Target, an alpha/beta hydrolase-fold protein from Enterococcus asini (possibly just one domain): MPILRMNYFSHVLELTTTCSIILPQKLNAEPVPVLYLLHGYSDNDEAWLLNSRIAKLVEELNLAVVMPHGYNGYYTDSVSGFKIYSYLTKELFPYLDQLFHFSQKPAERYLAGLSMGGGTARLS

Starting antibody Fv: VH: EVQLVESGGGLVQPGGSLRLSCAASEFYIYVFGISWVRQAPGKGLEWVSVIDPRVRTYYADSVKGRFTISRDSSKNTLYLQMNSLRAEDTAVYYCARLHLTKGFDYWGQGTLVTVSS VL: DIQMTQPPSPLFASVGDRVTITCRASQSVSTILAWYQQKPGKAPKLLIYKARYLQSGVPSRFSGSGSETEFTLTISSLQPDDFATYYCQQYYRYPLTFGQGTKVEIK

Co-folded model of the target and the binder:
Amino acid sequence: MPILRMNYFSHVLELTTTCSIILPQKLNAEPVPVLYLLHGYSDNDEAWLLNSRIAKLVEELNLAVVMPHGYNGYYTDSVSGFKIYSYLTKELFPYLDQLFHFSQKPAERYLAGLSMGGGTARLS
Amino acid sequence: EVQLVESGGGLVQPGGSLRLSCAASEFYIYVFGISWVRQAPGKGLEWVSVIDPRVRTYYADSVKGRFTISRDSSKNTLYLQMNSLRAEDTAVYYCARLHLTKGFDYWGQGTLVTVSS
Amino acid sequence: DIQMTQPPSPLFASVGDRVTITCRASQSVSTILAWYQQKPGKAPKLLIYKARYLQSGVPSRFSGSGSETEFTLTISSLQPDDFATYYCQQYYRYPLTFGQGTKVEIK
């Protein structure tokens, strides 16, 4: 089961950030269902891998798991211009969808995670 | 939803110049290849040019040396500078997003360029 | 350059017909082929990508097949909304090239 740690320069955030990715063990030509798994308050992109059983739970599944660094964990664009929501939805996720041929069917695209202090991740 | 909106079309004389714009929304244009595709009246589709995420540019032979594709990431806008226009450049010009695995997954409405005396 | 060839247009059909449109590449494009639908006065719309995968929102009566140099778009039961022009297009290498289009018209 491949587990990737990606360093990615974000033009939206104007910095290099990170993303952890679990890919399914069995690769094929078909589009891969994807779970975007968001960490909670004061965590980072490794939190789910280090502090949960996510890798074990998906070990036998045909499912990719994408765990981006969500900074404060609220997943909203700030007034100061730190645009985490725009980064995830308009830059990172579209890039990964191209790179890994993730499924574009709504029924094969999942969102889960913790949302702190009134922030809610909104993905298609 | 992803949208691409072209503008800048119009009537121009042979040998003239025109600059087309394409405003993108709901994605950042530097994440994808962004392309111009044209369609002469009553004819098929013809790829014109693309700029990719790494700012590499490619052109159809019919426009090479006369057209320049560019983008302004701060305005999320694609441009096509068209110089030395000819009657055969008359077409509807579409802006289209080039998805690495899908081809052209989103298209604008098109803008008409007419090159006529 | 890779030339894409579609059969002569128009193709006449009736509602309910099974419609098959072919596309031939002058050299292999692997499976890196798309099909677009275009109606008069409208922009093209992506139907099929990578030869056989259905774009989101496209009815399941559309399907694609083929690889290398020979490709097929099939409409299993033609509906009134399907009278349009269909283009194949390779995105395997530059320059990107389209077939000349196949217009499906009412018989």

The site combined a helical stretch of the target, including Lys90, Glu91, Pro94, Tyr95 and Gln98, with loops around His11, Glu30 and His101. In the starting design, CDR-H1 lay against the helix, CDR-H3 met Gln98, and CDR-L2 reached the Glu30 loop. H: and L: mark the antibody's heavy and light chains, each numbered sequentially, and residues without a prefix are the target's. All structures and outcomes here were computed, and none was measured.

Carrying H:V31Y, the binder was predicted to bind far less readily than the starting design, the first incumbent. H:Val31 in CDR-H1 had nestled against Glu91, Pro94 and Tyr95, its backbone hydrogen-bonded to Gln98. The tyrosine variant could not be placed reliably, perhaps because the ring was too large for that spot.

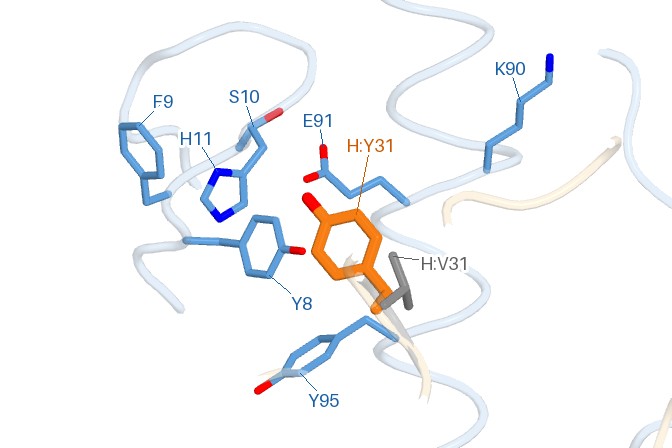
H:V31Y overlaid on the earlier pose near Glu91 and Tyr95, with the old side chain gray, the new one orange and target residues blue. Each close-up shows one of several predicted models, with close polar atoms joined by dashes; the text counts only contacts that most of the models share.

For the H:V31K variant, predicted binding deteriorated. Lysine might in principle have paired with Glu91, but no dependable pose emerged. Together with the tyrosine result, this suggested that a compact, nonpolar side chain fitted best against Pro94 and Tyr95.

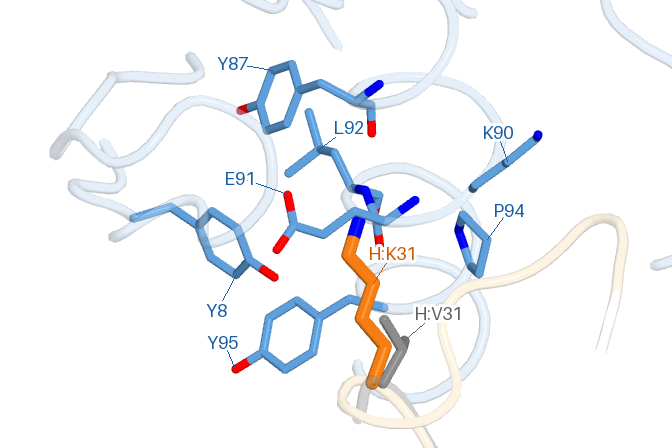
H:V31K overlaid on the earlier pose near Glu91, Pro94 and Tyr95.

Grafting H:L98I + L:Y53R onto the incumbent loosened its modelled grip. H:Leu98 in CDR-H3 had only grazed Gln98, whereas L:Tyr53 in CDR-L2 had rested on Glu30, Pro31 and His101 and hydrogen-bonded to the Ala29 backbone. The new pose was uncertain, and the loss could not be assigned to either mutation.

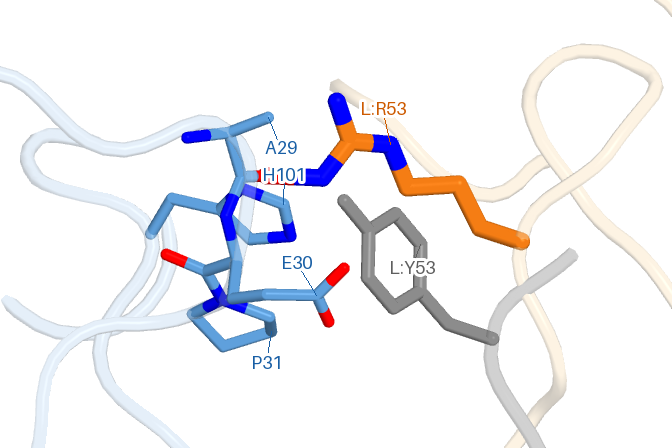
L:Y53R with Ala29, Glu30, Pro31 and His101.

H:Y28R + H:L100E left the Fv a much weaker binder in the prediction, with no settled pose. H:Tyr28 had covered Val12, Ser86, Lys90 and Glu91 and shared a backbone hydrogen bond with Lys90. H:Leu100 had held Gln98 through both packing and a backbone hydrogen bond. Putting charges in place of these two packing side chains was a plausible cause.

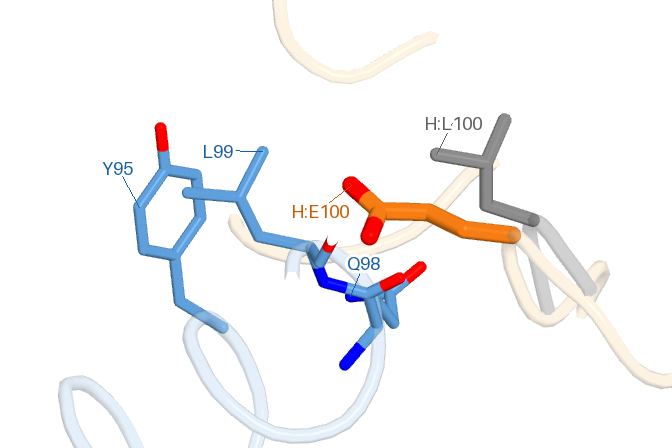
H:L100E overlaid on the earlier pose beside Tyr95, Gln98 and Leu99.

With H:E26W + H:Y28W + H:H99T, the modelled complex seemed far more loosely bound. H:Glu26 had brushed Lys90, H:Tyr28 had sat on the patch beside it, and H:His99 had leaned on Gln98. The tryptophans may have crowded CDR-H1, though the pose was too doubtful to tell.

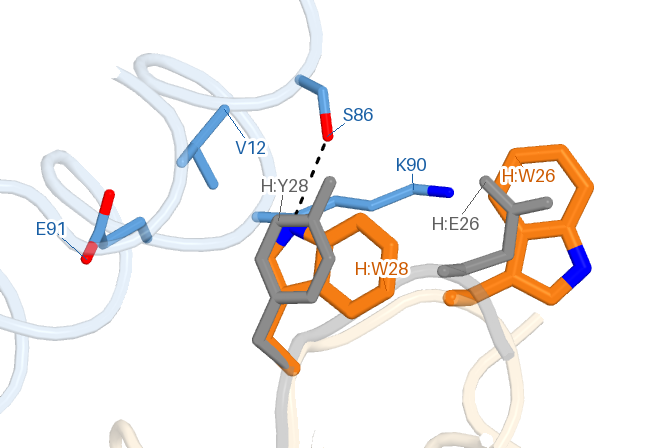
H:Y28W and H:E26W with Val12, Ser86, Lys90 and Glu91.

Given H:Y30D + H:V31N + H:K102R, the binder was expected to engage the target far less readily, and its placement became unclear. H:Tyr30 had touched His11 and hydrogen-bonded to Glu91, so aspartate removed a ring and risked putting acid next to acid. Asparagine made the H:Val31 position polar, while arginine kept the charge of H:Lys102, which had contacted Gln104. The CDR-H1 mutations were the likelier culprits.

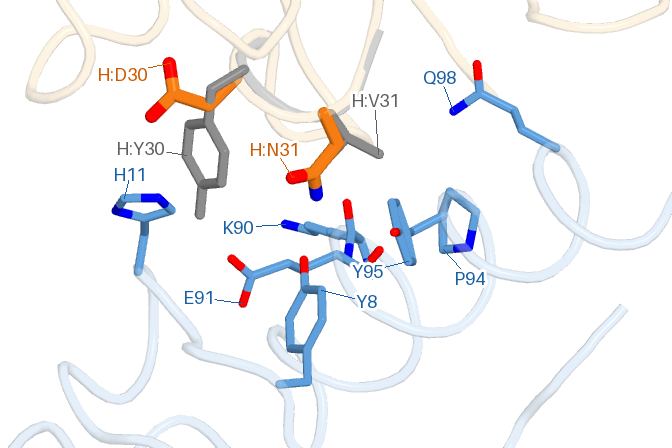
H:V31N and H:Y30D overlaid on the earlier pose near His11, Glu91, Pro94 and Tyr95.

For H:H99T alone, computed binding declined and the pose was again unresolved. A short, branched threonine probably could not reproduce the histidine's fit against Gln98. This mutation may therefore have contributed to the earlier loss alongside the tryptophans.

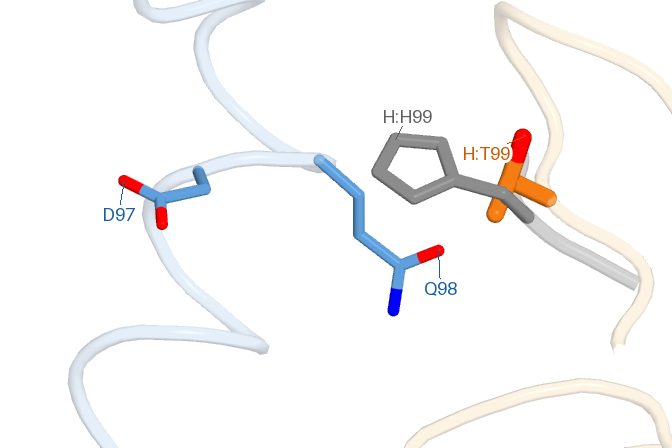
H:H99T beside Asp97 and Gln98.

Adding H:Y28N + H:F32Y to the incumbent greatly loosened its predicted grip, leaving no trustworthy pose. Asparagine offered much less surface than H:Tyr28 to Val12 and Lys90. The other mutation only added a hydroxyl to H:Phe32, which had lain on Pro94 and Gln98, so suspicion fell mainly on position 28.

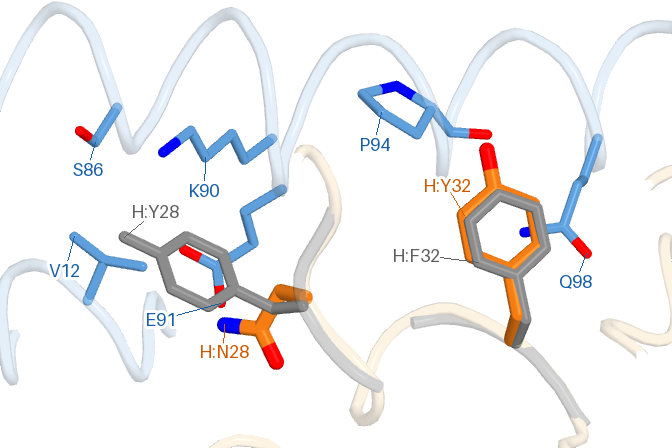
H:Y28N and H:F32Y overlaid on the earlier pose near Val12, Lys90, Pro94 and Gln98.

H:E26G + H:Y28N + H:F32N made for a far weaker predicted binder that could not be positioned with confidence. CDR-H1 gave up the rings facing Lys90 and Pro94, plus the glutamate's light touch on Lys90. Small polar side chains probably left too little to pack against the helix.

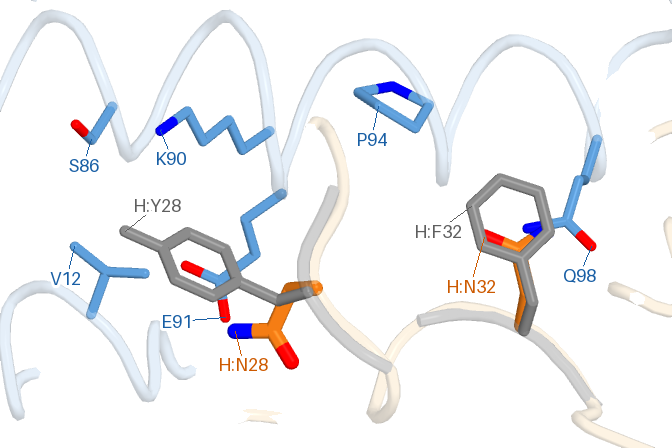
H:Y28N and H:F32N overlaid on the earlier pose near Val12, Lys90, Pro94 and Gln98.

With L:Y53D, the complex seemed more tightly bound in the model, and this variant became the incumbent. The tyrosine's contacts with Ala29, Glu30, Pro31 and His101 gave way to a salt bridge between the aspartate and Lys105. Elsewhere, H:Glu26 gained a salt bridge to Lys90 and H:His99 reached Gln104, while H:Tyr28 lost Ser86, Glu91 and its backbone bond to Lys90. The whole Fv had apparently shifted, so the local charge pair may have been only part of the benefit.

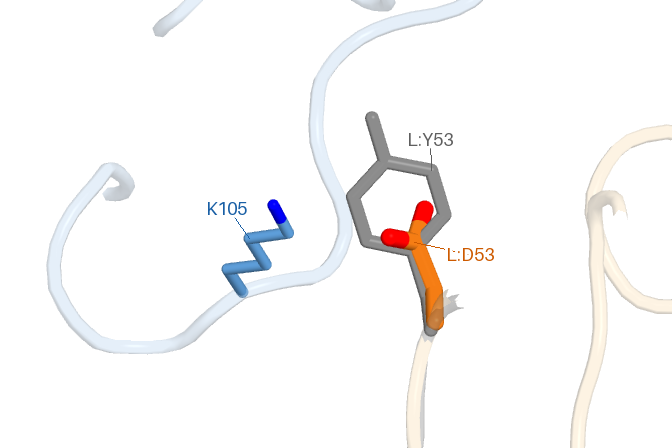
L:Y53D beside Lys105, with the old binder overlaid on the new pose.

Carrying H:F32Y + H:P53M + L:D53F, the binder was predicted to bind more readily, and all three mutations were kept. H:Pro53 in CDR-H2 had made no lasting contact, but methionine reached Tyr95, a natural partner for a flexible, sulfur-containing side chain. H:Tyr32 retained Gln98 while slipping off Pro94. L:Phe53 traded the salt bridge for packing against Pro31 and Lys105, so an acid was evidently not required there. No single mutation could be credited, but H:F32Y was tolerated in this setting.

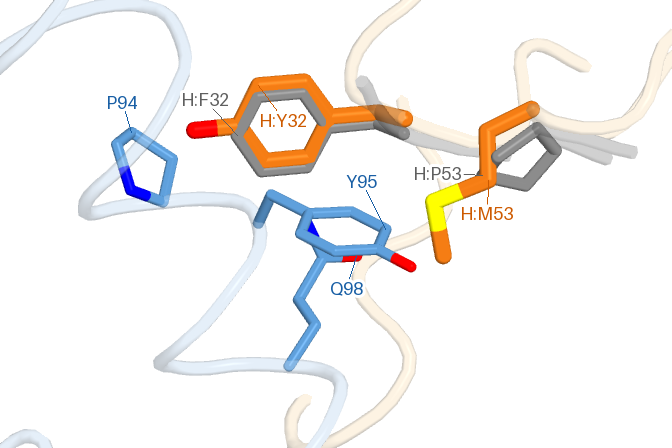
H:F32Y and H:P53M with Pro94, Tyr95 and Gln98.

For the H:E26D + H:Y28G + H:L98T variant, predicted binding deteriorated sharply and no clear pose remained. H:Glu26 and H:Leu98 had been marginal contacts of Lys90 and Gln98 respectively, whereas H:Tyr28 had still rested on Val12 and Lys90. Glycine removed that side chain entirely and would have made the loop more flexible, which seemed the likeliest explanation.

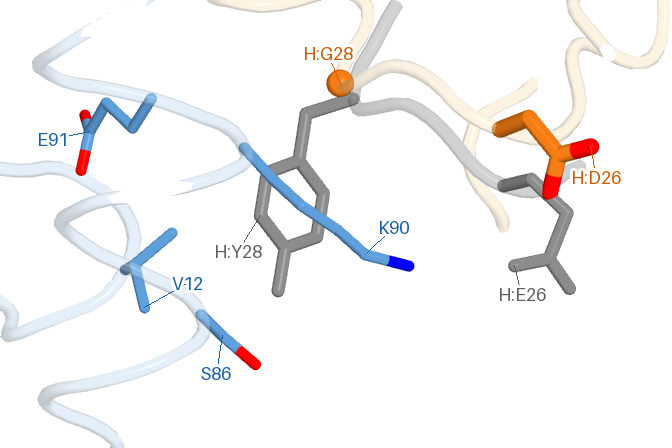
H:Y28G and H:E26D with Val12, Ser86, Lys90 and Glu91.

Grafting H:T101I + H:K102L onto the incumbent improved its modelled grip, and both CDR-H3 mutations were carried forward. H:Thr101 had hydrogen-bonded to His101, whereas isoleucine packed against both His101 and Gln98. H:Leu102 let go of the lysine's contact with Gln104 and found no regular partner. Meanwhile, the framework residue L:Tyr49 gained packing and a hydrogen bond with His101, and L:Phe53 picked up Glu30. A snugger enclosure of His101 plausibly explained the gain, although the two mutations were never separated.

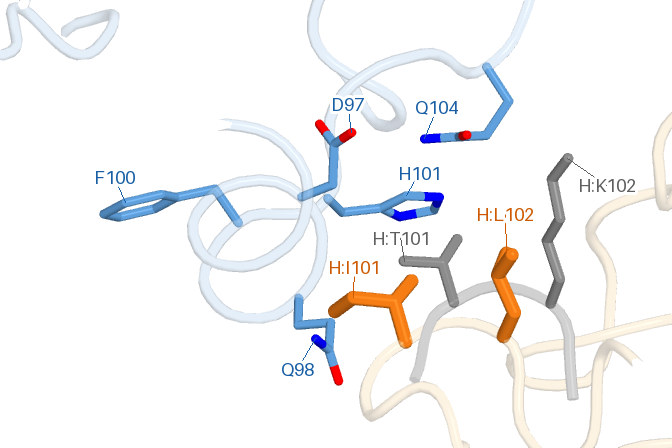
H:T101I and H:K102L with Gln98, His101 and Gln104.

H:Y30K + L:Y49L left the Fv a far weaker binder by prediction, with an indeterminate pose. Each removed a tyrosine that had both packed and hydrogen-bonded, H:Tyr30 at His11 and Glu91, and L:Tyr49 at His101. Leucine had no hydroxyl to offer, and any attraction between lysine and Glu91 apparently did not make up the loss.

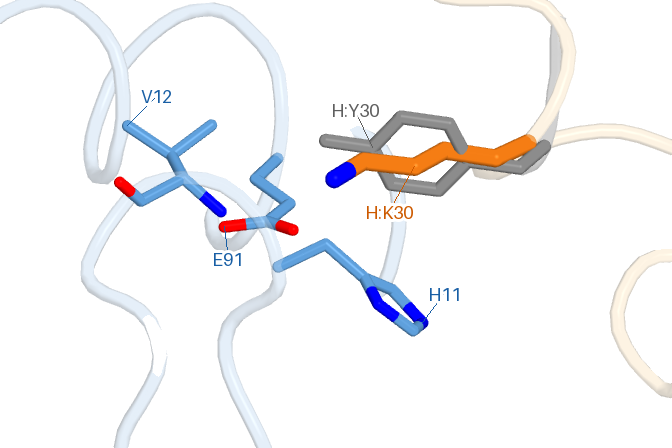
H:Y30K overlaid on the earlier pose near His11, Val12 and Glu91.

With H:H99L + L:K50Y + L:F53Q, the computed complex seemed much more loosely bound. H:Leu99 still touched Gln98. L:Tyr50 exchanged the lysine's salt bridge to Glu30 for contact with Pro31 and a hydrogen bond to the Ala29 backbone. L:Gln53 bonded to Lys105 in place of the ring's packing on Glu30, Pro31 and His101. H:Met53 gained Gln98 and H:Ile101 gained Gln104, but both H:Leu100 and H:Ile101 came away from Gln98. The new contacts probably could not offset the lost salt bridge and the weakened CDR-H3 hold on Gln98.

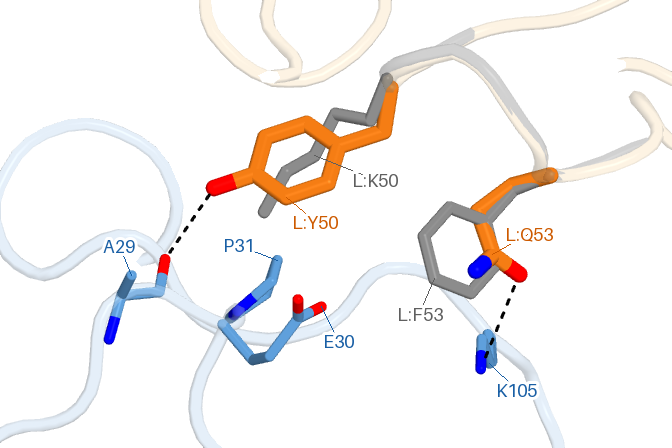
L:F53Q and L:K50Y with Ala29, Glu30, Pro31 and Lys105, the old binder overlaid on the new pose.

The best design overall thus differed from the start by H:F32Y + H:P53M + H:T101I + H:K102L + L:Y53F. It was predicted to bind far better than the starting Fv, with moderate confidence in its interface.

Final sequence: VH: EVQLVESGGGLVQPGGSLRLSCAASEFYIYVYGISWVRQAPGKGLEWVSVIDMRVRTYYADSVKGRFTISRDSSKNTLYLQMNSLRAEDTAVYYCARLHLILGFDYWGQGTLVTVSS VL: DIQMTQPPSPLFASVGDRVTITCRASQSVSTILAWYQQKPGKAPKLLIYKARFLQSGVPSRFSGSGSETEFTLTISSLQPDDFATYYCQQYYRYPLTFGQGTKVEIK

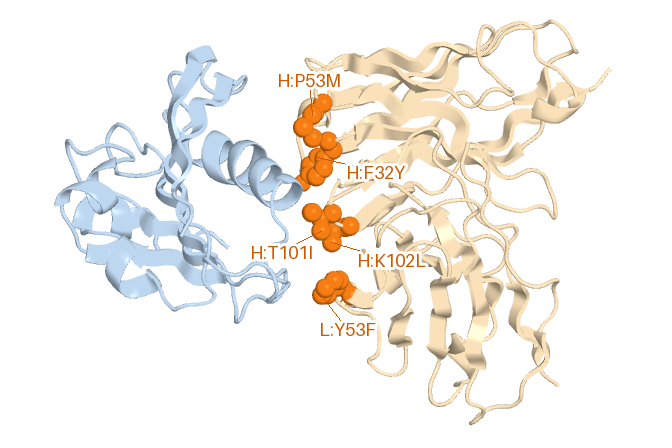
The final complex, with the target pale blue, the binder pale orange and side chains that differ from the start as orange spheres.

Along the target's helix, the predictions favored aromatic rings around a small nonpolar residue: H:Tyr28 on Val12 and Lys90, H:Tyr30 bonded to Glu91, and H:Tyr32 on Pro94 and Gln98, with H:Val31 against Pro94 and Tyr95. H:Met53 added further cover for Tyr95. Gln98 was the hub, held by the backbones of H:Val31 and H:Leu100 and flanked by H:His99 and H:Ile101. On the loop side, the favored arrangement surrounded His101 with H:Ile101, L:Tyr49 and L:Phe53, and offered Glu30 the positive charge of L:Lys50.

The clearest things to avoid, each tested alone, were tyrosine or lysine at H:31 and threonine at H:99. Every variant that replaced H:Tyr28, H:Tyr30, L:Tyr49 or L:Lys50 was also predicted to bind much worse, though always in combination with other mutations.